How do you grip a protein surface that is part charged, part polar and part oily? The site in question belongs to a DUF4325 domain-containing protein from Hymenobacteraceae, and it mixes acidic side chains, small hydrogen-bonding groups, tyrosines and leucine, mostly on helices. A binder has to cover the oily parts while compensating the polar ones for the water they lose. All the structures and changes in binding described here are computed, and none is measured.

The target, possibly a single domain of the full protein: MHINAPTFDLMALVGGTSTNDEGAKLYTALAPAIASGQVVRLSLHGATPMATSFLNSSFGELIDHYGIAAVRHSIKLVSFLPSHATRMKDYLDSYRVLEAA

The starting design, a 94-residue minibinder: DLVERLVAELLAAGISPEEFRETLRALRVADGRSLADPAALEAFIAALGDVPPEVRALLRALFGGYPEDEADERVFRLRVRVRVARERQERARQ

A model of the two together, with the target as the first chain:
């Protein structure tokens, strides 16, 4: 299944990772796959650091609308640097801490 | 803690947490701007409609005069805490 999953290029979709508008572009591109339960790969090749505004309007909104389980099922990160993985982990961990508080 | 005070006032006023969160998302996304921008903050307050003065004052205190990155972190915290507070209120009624 994952071998045949389409791959989306983050930077080609959004052009930058600093603003709410850029995050909304990613949300719009990924939401149909999550809504249908489809698995897609998201390449972070060449991605700039992901600002909180960008994450709020992309992964934050996806999680708010669909739940973290659906987002994890549908969106597989590929071609990422360790810094990208750390940033995403820190964002999701903060989300969970805020939920428990 | 200004975030928790704002959440409490929203619930006490009967303001729908879901509509609050959607209004926050829609205005920030449509404009591409942070609530650190005074015009964006006032547009958000106006879009909430006729809310108590305490809610308006807390929103201005929470976001006014802060750098964009701090305002964005506060948006993140506020969005999650509003949802959690509603869920806790619903559980307590059961």
């Amino acid at each position: 299944m994952h071998i045949n999953a389409p791959t989306f290029d983050l930077m080609a979709l959004v052009g930058g990772t600093s603003t709410n508008d850029e995050g909304a572009k990613l949300y719009t591109a990924l939401a149909p796959a999550i809504a249908s339960g489809q698995v897609v790969r998201l390449s972070l090749h060449g991605a700039t650091p992901m600002a909180t505004s960008f994450l709020n309007s992309s992964f934050g909104e996806l999680i708010d609308h669909y739940g973290i389980a659906a987002v994890r099922h549908s969106i597989k990160l590929v071609s990422f640097l360790p810094s990208h993985a750390t940033r995403m982990k820190d964002y999701l961990d903060s989300y969970r801490v805020l939920e428990a508080a | 803690d200004l975030v928790e005070r704002l959440v409490a006032e929203l619930l006490a006023a009967g303001i729908s947490p879901e509509e609050f969160r959607e209004t926050l998302r829609a205005l920030r996304v449509a404009d591409g701007r942070s609530l650190a921008d005074p015009a964006a903050l006032e547009a958000f307050i106006a879009a909430l409609g006729d809310v108590p003065p305490e809610v308006r004052a807390l929103l201005r205190a929470l976001f006014g005069g802060y750098p964009e990155d701090e305002a964005d972190e506060r948006v993140f915290r506020l969005r999650v805490r509003v949802r959690v507070a509603r869920e806790r209120q619903e559980r307590a009624r059961q």

The binder meets the target mainly through its second and fifth helices. Each variant is built on the running best, initially the starting design, and compared with it.

## Variant 1: E73→A

E73→A is expected to be a weaker binder, so the starting design stays. In the binder's fifth helix, E73 rests against the target's T52 and hydrogen-bonds to it. Alanine cannot make that side-chain bond, which may explain the decline, though the variant's pose is too uncertain to confirm this.

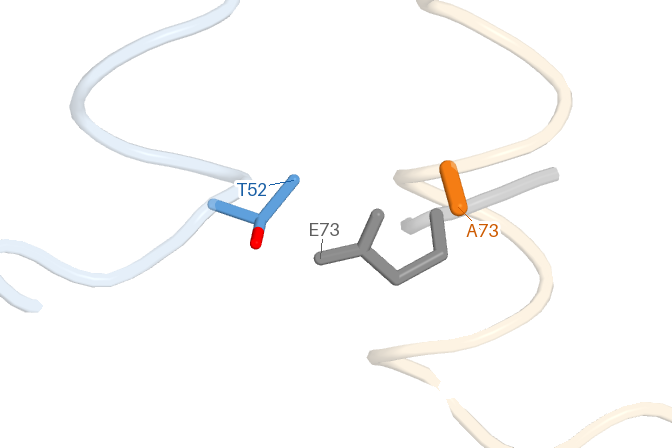
E73→A beside the target's T52, with the old side chain in gray, the new one in orange and target residues in blue. These views use one predicted model apiece and draw its polar contacts as dashes; the discussion ignores those that don't recur across predictions.

## Variant 2: F76→L

F76→L scores above the starting design and becomes the running best. In the fifth helix, phenylalanine lies against the target's Y91, S94, Y95 and L98. Leucine gives up S94 but keeps the tyrosines and L98, suggesting that a smaller, flexible hydrophobe fits this patch more comfortably. Elsewhere, the binder's R28 gains a hydrogen bond to the target's S57.

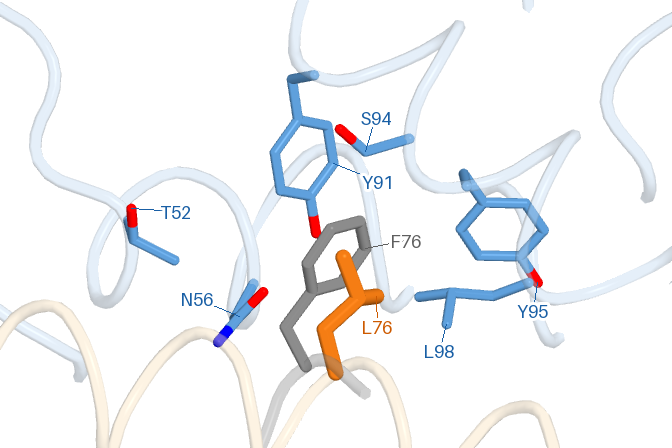
F76→L with the target's Y91, S94, Y95 and L98.

## Variant 3: R25→V/V84→R

R25→V/V84→R comes out far behind in the prediction and is dropped. The binder's R25, in the second helix, only grazes the target's Y27 and E61, while V84, in the fifth, sits against the target's E99. An arginine near that glutamate sounds attractive, but no reliable pose emerges, and neither mutation can be singled out as the cause.

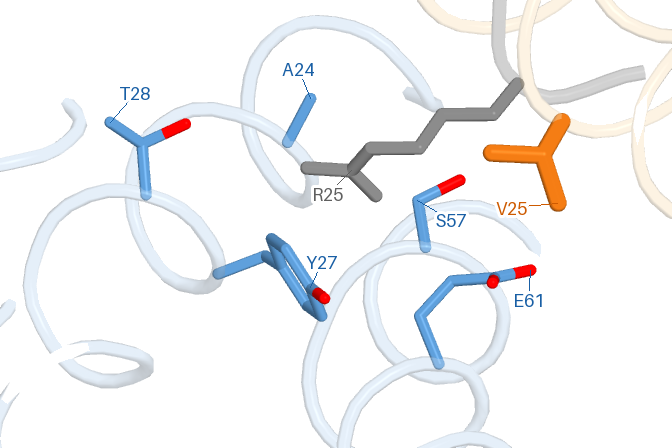
R25→V near the target's Y27, T28 and E61.

## Variant 4: R28→Y

R28→Y is predicted to boost binding and is carried forward. This second-helix arginine hydrogen-bonds to the target's N20 and S57 and forms a salt bridge with E61. Tyrosine trades those bonds for packing against N20 and S57, while the binder's R25 picks up a hydrogen bond to the target's T28. A broad, rigid ring may cover these small polar residues better than a flexible charged chain does.

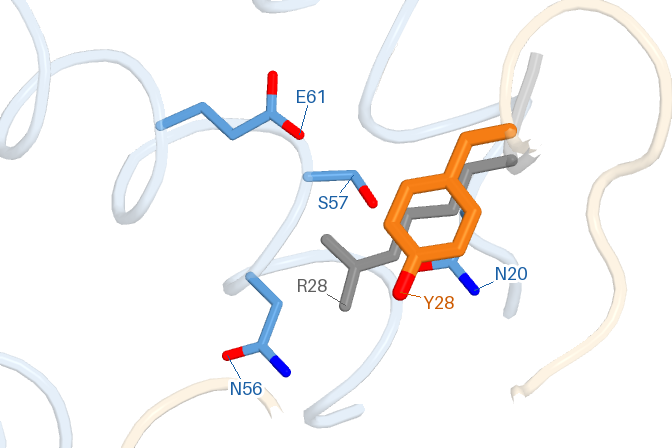
R28→Y with the target's N20, S57 and E61.

## Variant 5: R83→K

R83→K scores level with the running best, which keeps its arginine. From the fifth helix, either side chain hydrogen-bonds to the target's Y95 and makes a salt bridge with E99. What seems to matter is a positive charge on a long arm, which both supply.

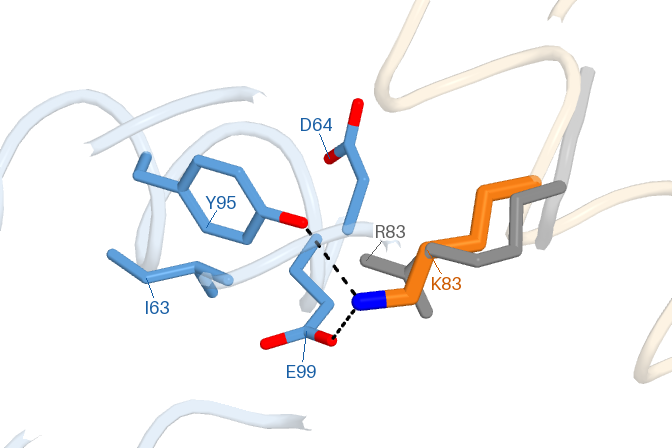
R83→K beside the target's Y95 and E99.

## Variant 6: L24→R

L24→R is a much poorer predicted binder and is set aside. The binder's L24, in the second helix, has no consistent contact with the target, and the arginine variant cannot be placed with confidence. The contacts offer no explanation.

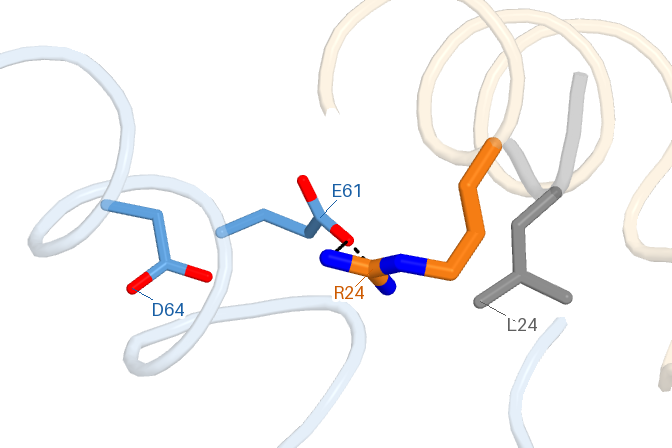
L24→R near the target's E61 and D64.

## Variant 7: R77→V

R77→V scores below the running best and is not kept. Both side chains lean on the target's L98 from the fifth helix. One turn along, however, the binder's R81 loses its packing against the target's A101 and its hydrogen bond to that residue's backbone. The cost may therefore be indirect, perhaps because valine suits a helix less well than arginine.

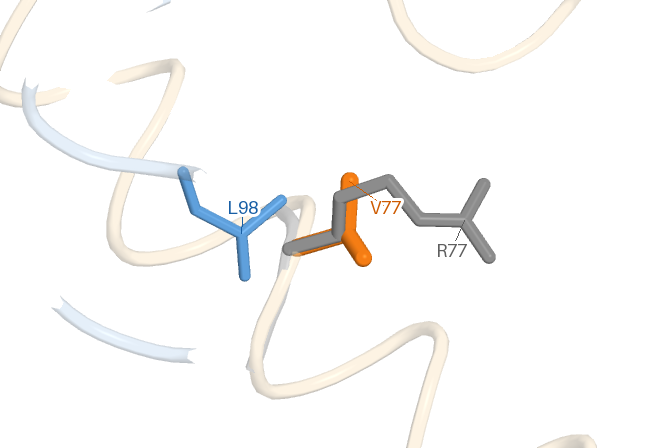
R77→V against the target's L98.

## Variant 8: R83→L

R83→L is predicted to diminish binding sharply, so the arginine remains. Leucine touches the target's D64, Y95 and L98 but forfeits the hydrogen bond to Y95 and the salt bridge with E99. The pose shifts, and the binder's R25 and D72 lose hydrogen bonds too. Given that lysine is tolerated, the likely lesson is that nonpolar packing cannot stand in for the charged tip.

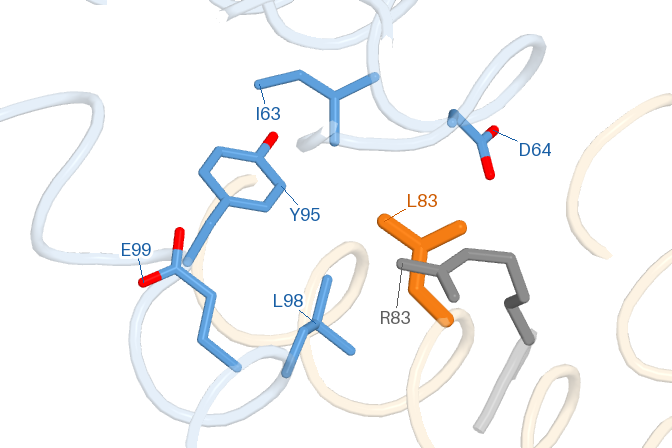
R83→L among the target's D64, Y95, L98 and E99.

## Variant 9: V75→F/R88→Q

V75→F/R88→Q comes out behind in the prediction and is discarded. Both positions lie in the fifth helix. At 75, valine and phenylalanine alike just brush the target's N56. At 88, arginine hydrogen-bonds to the backbone of the target's A101, whereas the shorter, neutral glutamine finds no lasting contact. That loss is a plausible cause, although the two mutations are not separated here.

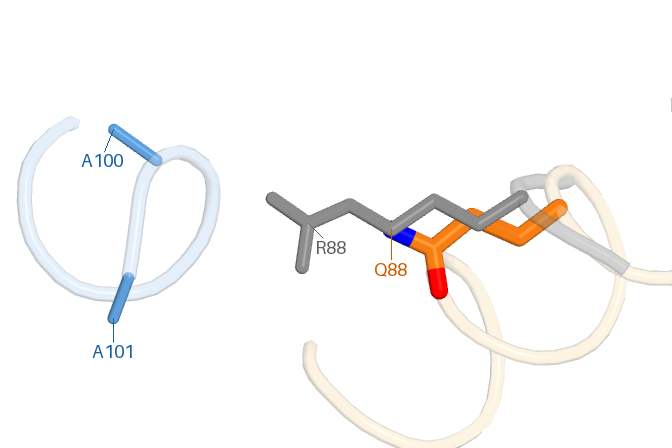
R88→Q near the target's A100 and A101.

## Variant 10: R79→E

With R79→E, the design scores far below the running best, which stands. This fifth-helix arginine hydrogen-bonds to the backbone of the target's N56 and pairs with D64. Glutamate would put a negative charge near both D64 and E61 of the target. Repulsion is the natural inference, but there is no dependable pose to check it against.

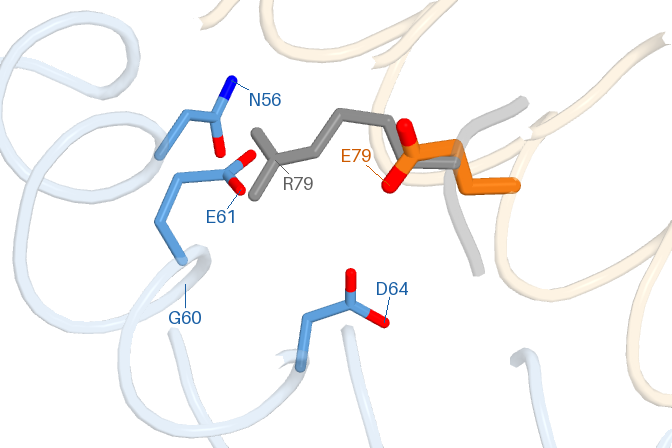
R79→E with the target's N56, E61 and D64.

## Variant 11: R83→V

R83→V is expected to be a much weaker binder and goes no further. Its placement on the target is uncertain, but valine has neither the reach nor the polar tip to replace the bonds to the target's Y95 and E99. This fits the pattern at position 83, where arginine and lysine fare well and leucine does not.

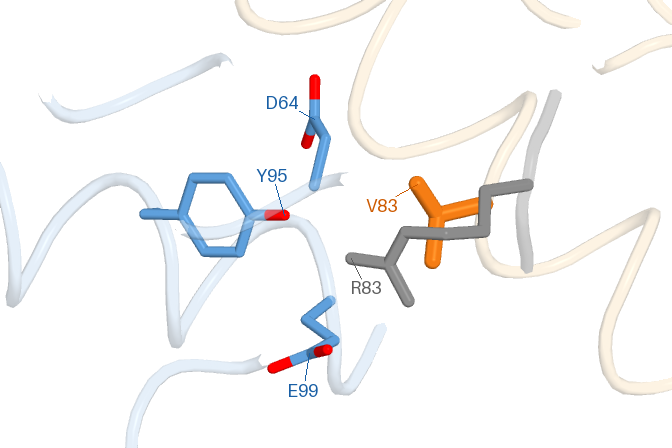
R83→V, laid onto the earlier design's pose, near the target's Y95 and E99.

## Variant 12: Y28→R/L76→R

Y28→R/L76→R falls far behind in the prediction, and neither mutation is kept. The binder's R28 regains its salt bridge with the target's E61 but gives up the tyrosine's packing on S57. R76 keeps leucine's partners and adds hydrogen bonds to the target's S94 and the backbone of Y91, while the binder's R83 loses its bond to Y95.

Reversing a favorable mutation probably accounts for part of the drop. Pushing a charge into a largely nonpolar patch may add to it, despite the new bonds.

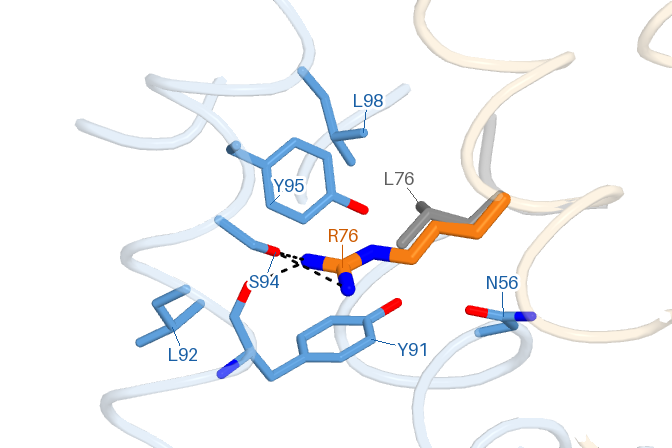
L76→R among the target's N56, Y91, S94, Y95 and L98.

## Variant 13: L76→V/R79→E

L76→V/R79→E is a far poorer predicted binder and is rejected. No trustworthy pose is found. Valine may be too short to cover the target's Y91, Y95 and L98 as leucine does, but R79→E, which removes the salt bridge with the target's D64, already causes a large drop alone. The variant therefore says little about valine.

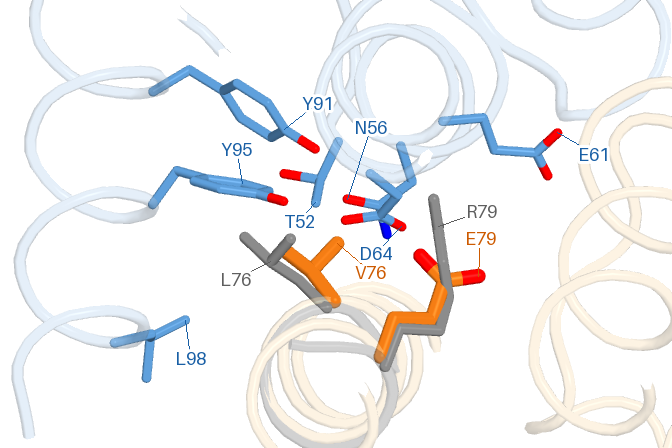
L76→V/R79→E, laid onto the earlier design's pose, with the target's E61, D64, Y91, Y95 and L98.

## Variant 14: V80→F

V80→F scores far below the running best, so valine stays. The binder's V80 nestles against the target's Y95, L98 and E99 from the middle of the fifth helix's binding face. A phenyl ring may simply be too big for that space, though the pose is too doubtful to show a clash.

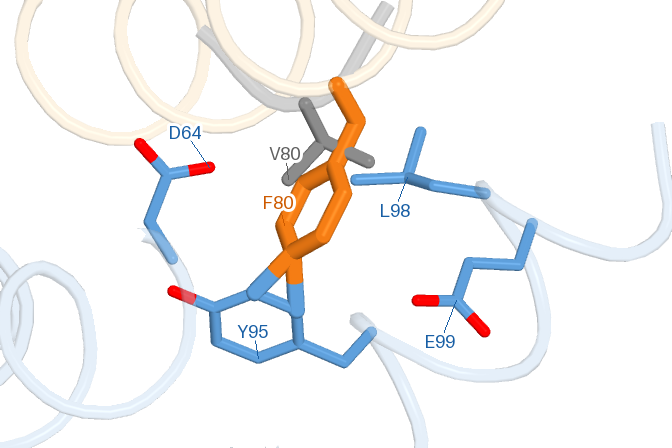
V80→F against the target's Y95, L98 and E99.

## Variant 15: L24→R/V82→F

L24→R/V82→F is expected to be a stronger binder and takes over as the running best. Where leucine had no regular partner, the binder's R24 forms a salt bridge with the target's E61. The binder's R21 and R79 also gain contacts, with the target's H65 and with N56 and G60 respectively. Position 82, in the fifth helix, stays clear of the target with either side chain.

L24→R alone fares very badly on this same background, so the salt bridge cannot be the whole story. F82 might help by adjusting the binder's own packing, but it is never tried by itself.

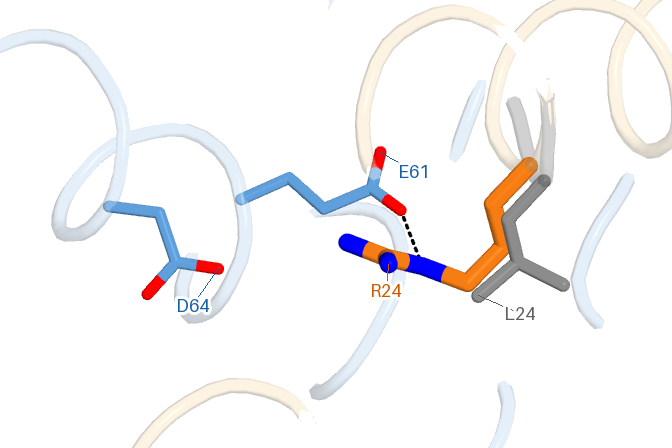
L24→R with the target's E61 and D64.

## Variant 16: E68→V/L76→Q

E68→V/L76→Q is predicted to diminish binding greatly and is not adopted. The binder's E68, early in the fifth helix, only skims the target's S53, whereas L76 lies against Y91, Y95 and L98. A polar amide in that oily patch is the more obvious suspect, but with two mutations and no credible pose, this remains a guess.

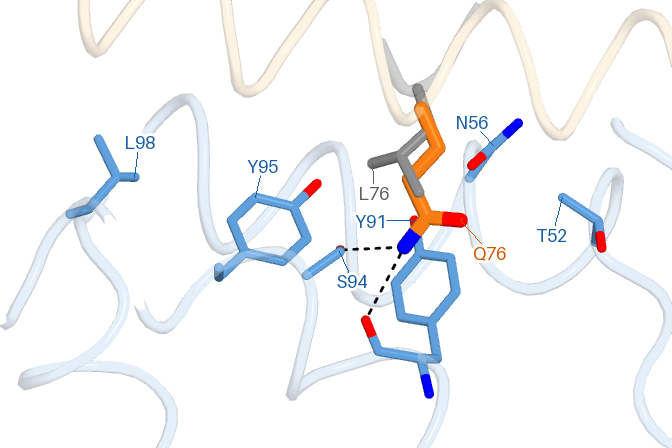
L76→Q near the target's Y91, Y95 and L98.

## Variant 17: R81→I

R81→I comes out far behind in the prediction, leaving the running best unchanged. From the fifth helix, arginine lies against the target's final residue, A101, and hydrogen-bonds to the backbone of L98 and A101. Isoleucine keeps none of this, and the binder's L76 also slips off the target's L98. The exposed backbone oxygens at the end of this target helix appear to need a long hydrogen-bond donor.

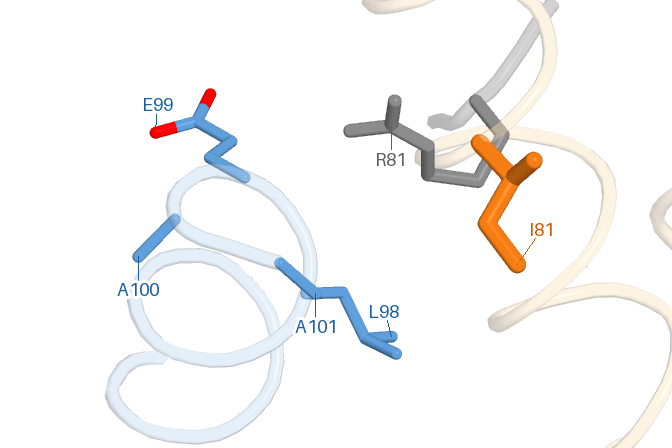
R81→I beside the target's L98 and A101.

## Variant 18: V75→F

V75→F is a much better predicted binder and becomes the running best. Valine just brushes the target's N56, and phenylalanine has no stable target contact at all. Elsewhere, the binder's R25 settles against the target's A24 and D72 regains a hydrogen bond to the backbone of the target's S53, while R25 and R79 lose other contacts.

These exchanges do not readily explain so large a gain, and the ring may act by bracing the binder itself. The result also points to R88→Q as the problem in variant 9, although the background has since changed.

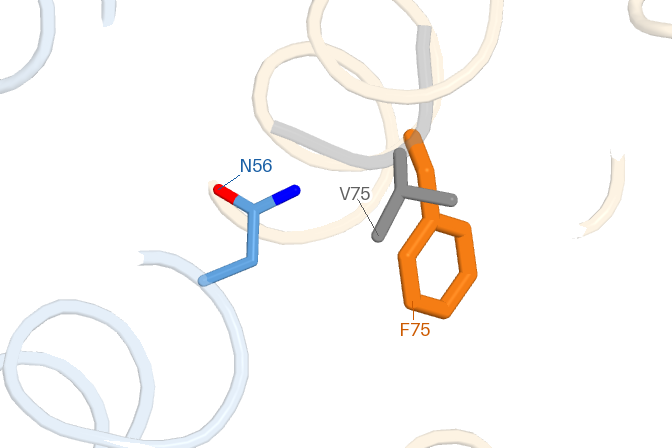
V75→F near the target's N56.

## What this target wants

The best design overall carries L24→R/R28→Y/V75→F/F76→L/V82→F. It scores far above the starting design, and its interface is predicted with confidence.

Its sequence: DLVERLVAELLAAGISPEEFRETRRALYVADGRSLADPAALEAFIAALGDVPPEVRALLRALFGGYPEDEADERFLRLRVRFRVARERQERARQ

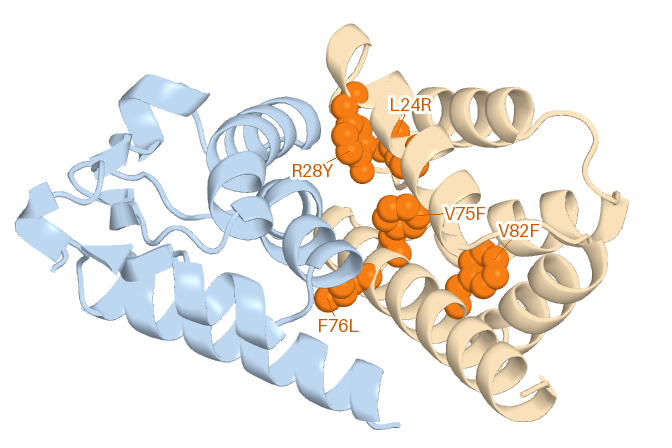
The whole final complex, with the target in pale blue, the binder in pale orange and the side chains that differ from the start as orange spheres.

The predictions favor a compact hydrophobic center. The binder's L76 and V80 cover the target's patch around Y91, Y95 and L98. Leucine does better than phenylalanine at 76, and valine far better than phenylalanine at 80. Charged or polar residues at 76 also look unpromising, though they are tried only alongside other mutations.

Around that center, the predictions favor long, positive side chains on the binder: R79 for the target's D64, arginine or lysine at 83 for Y95 and E99, and R81 for the backbone at the target's end, probably helped by R77 and R88. Avoid an acid at 79 and aliphatic replacements at 77, 81 or 83. Nearer the start of the helix, the binder's D72 bonds to the target's S53 and N56, and glutamate is preferred to alanine at 73.

On the binder's second helix, tyrosine is favored at 28, where it covers the target's N20, A24 and S57, while R21 and R25 lie against the target's E61. Arginine at binder position 24 is favored only together with F82. That phenylalanine and F75 make no consistent target contact, so the predictions also reward attention to positions outside the direct interface.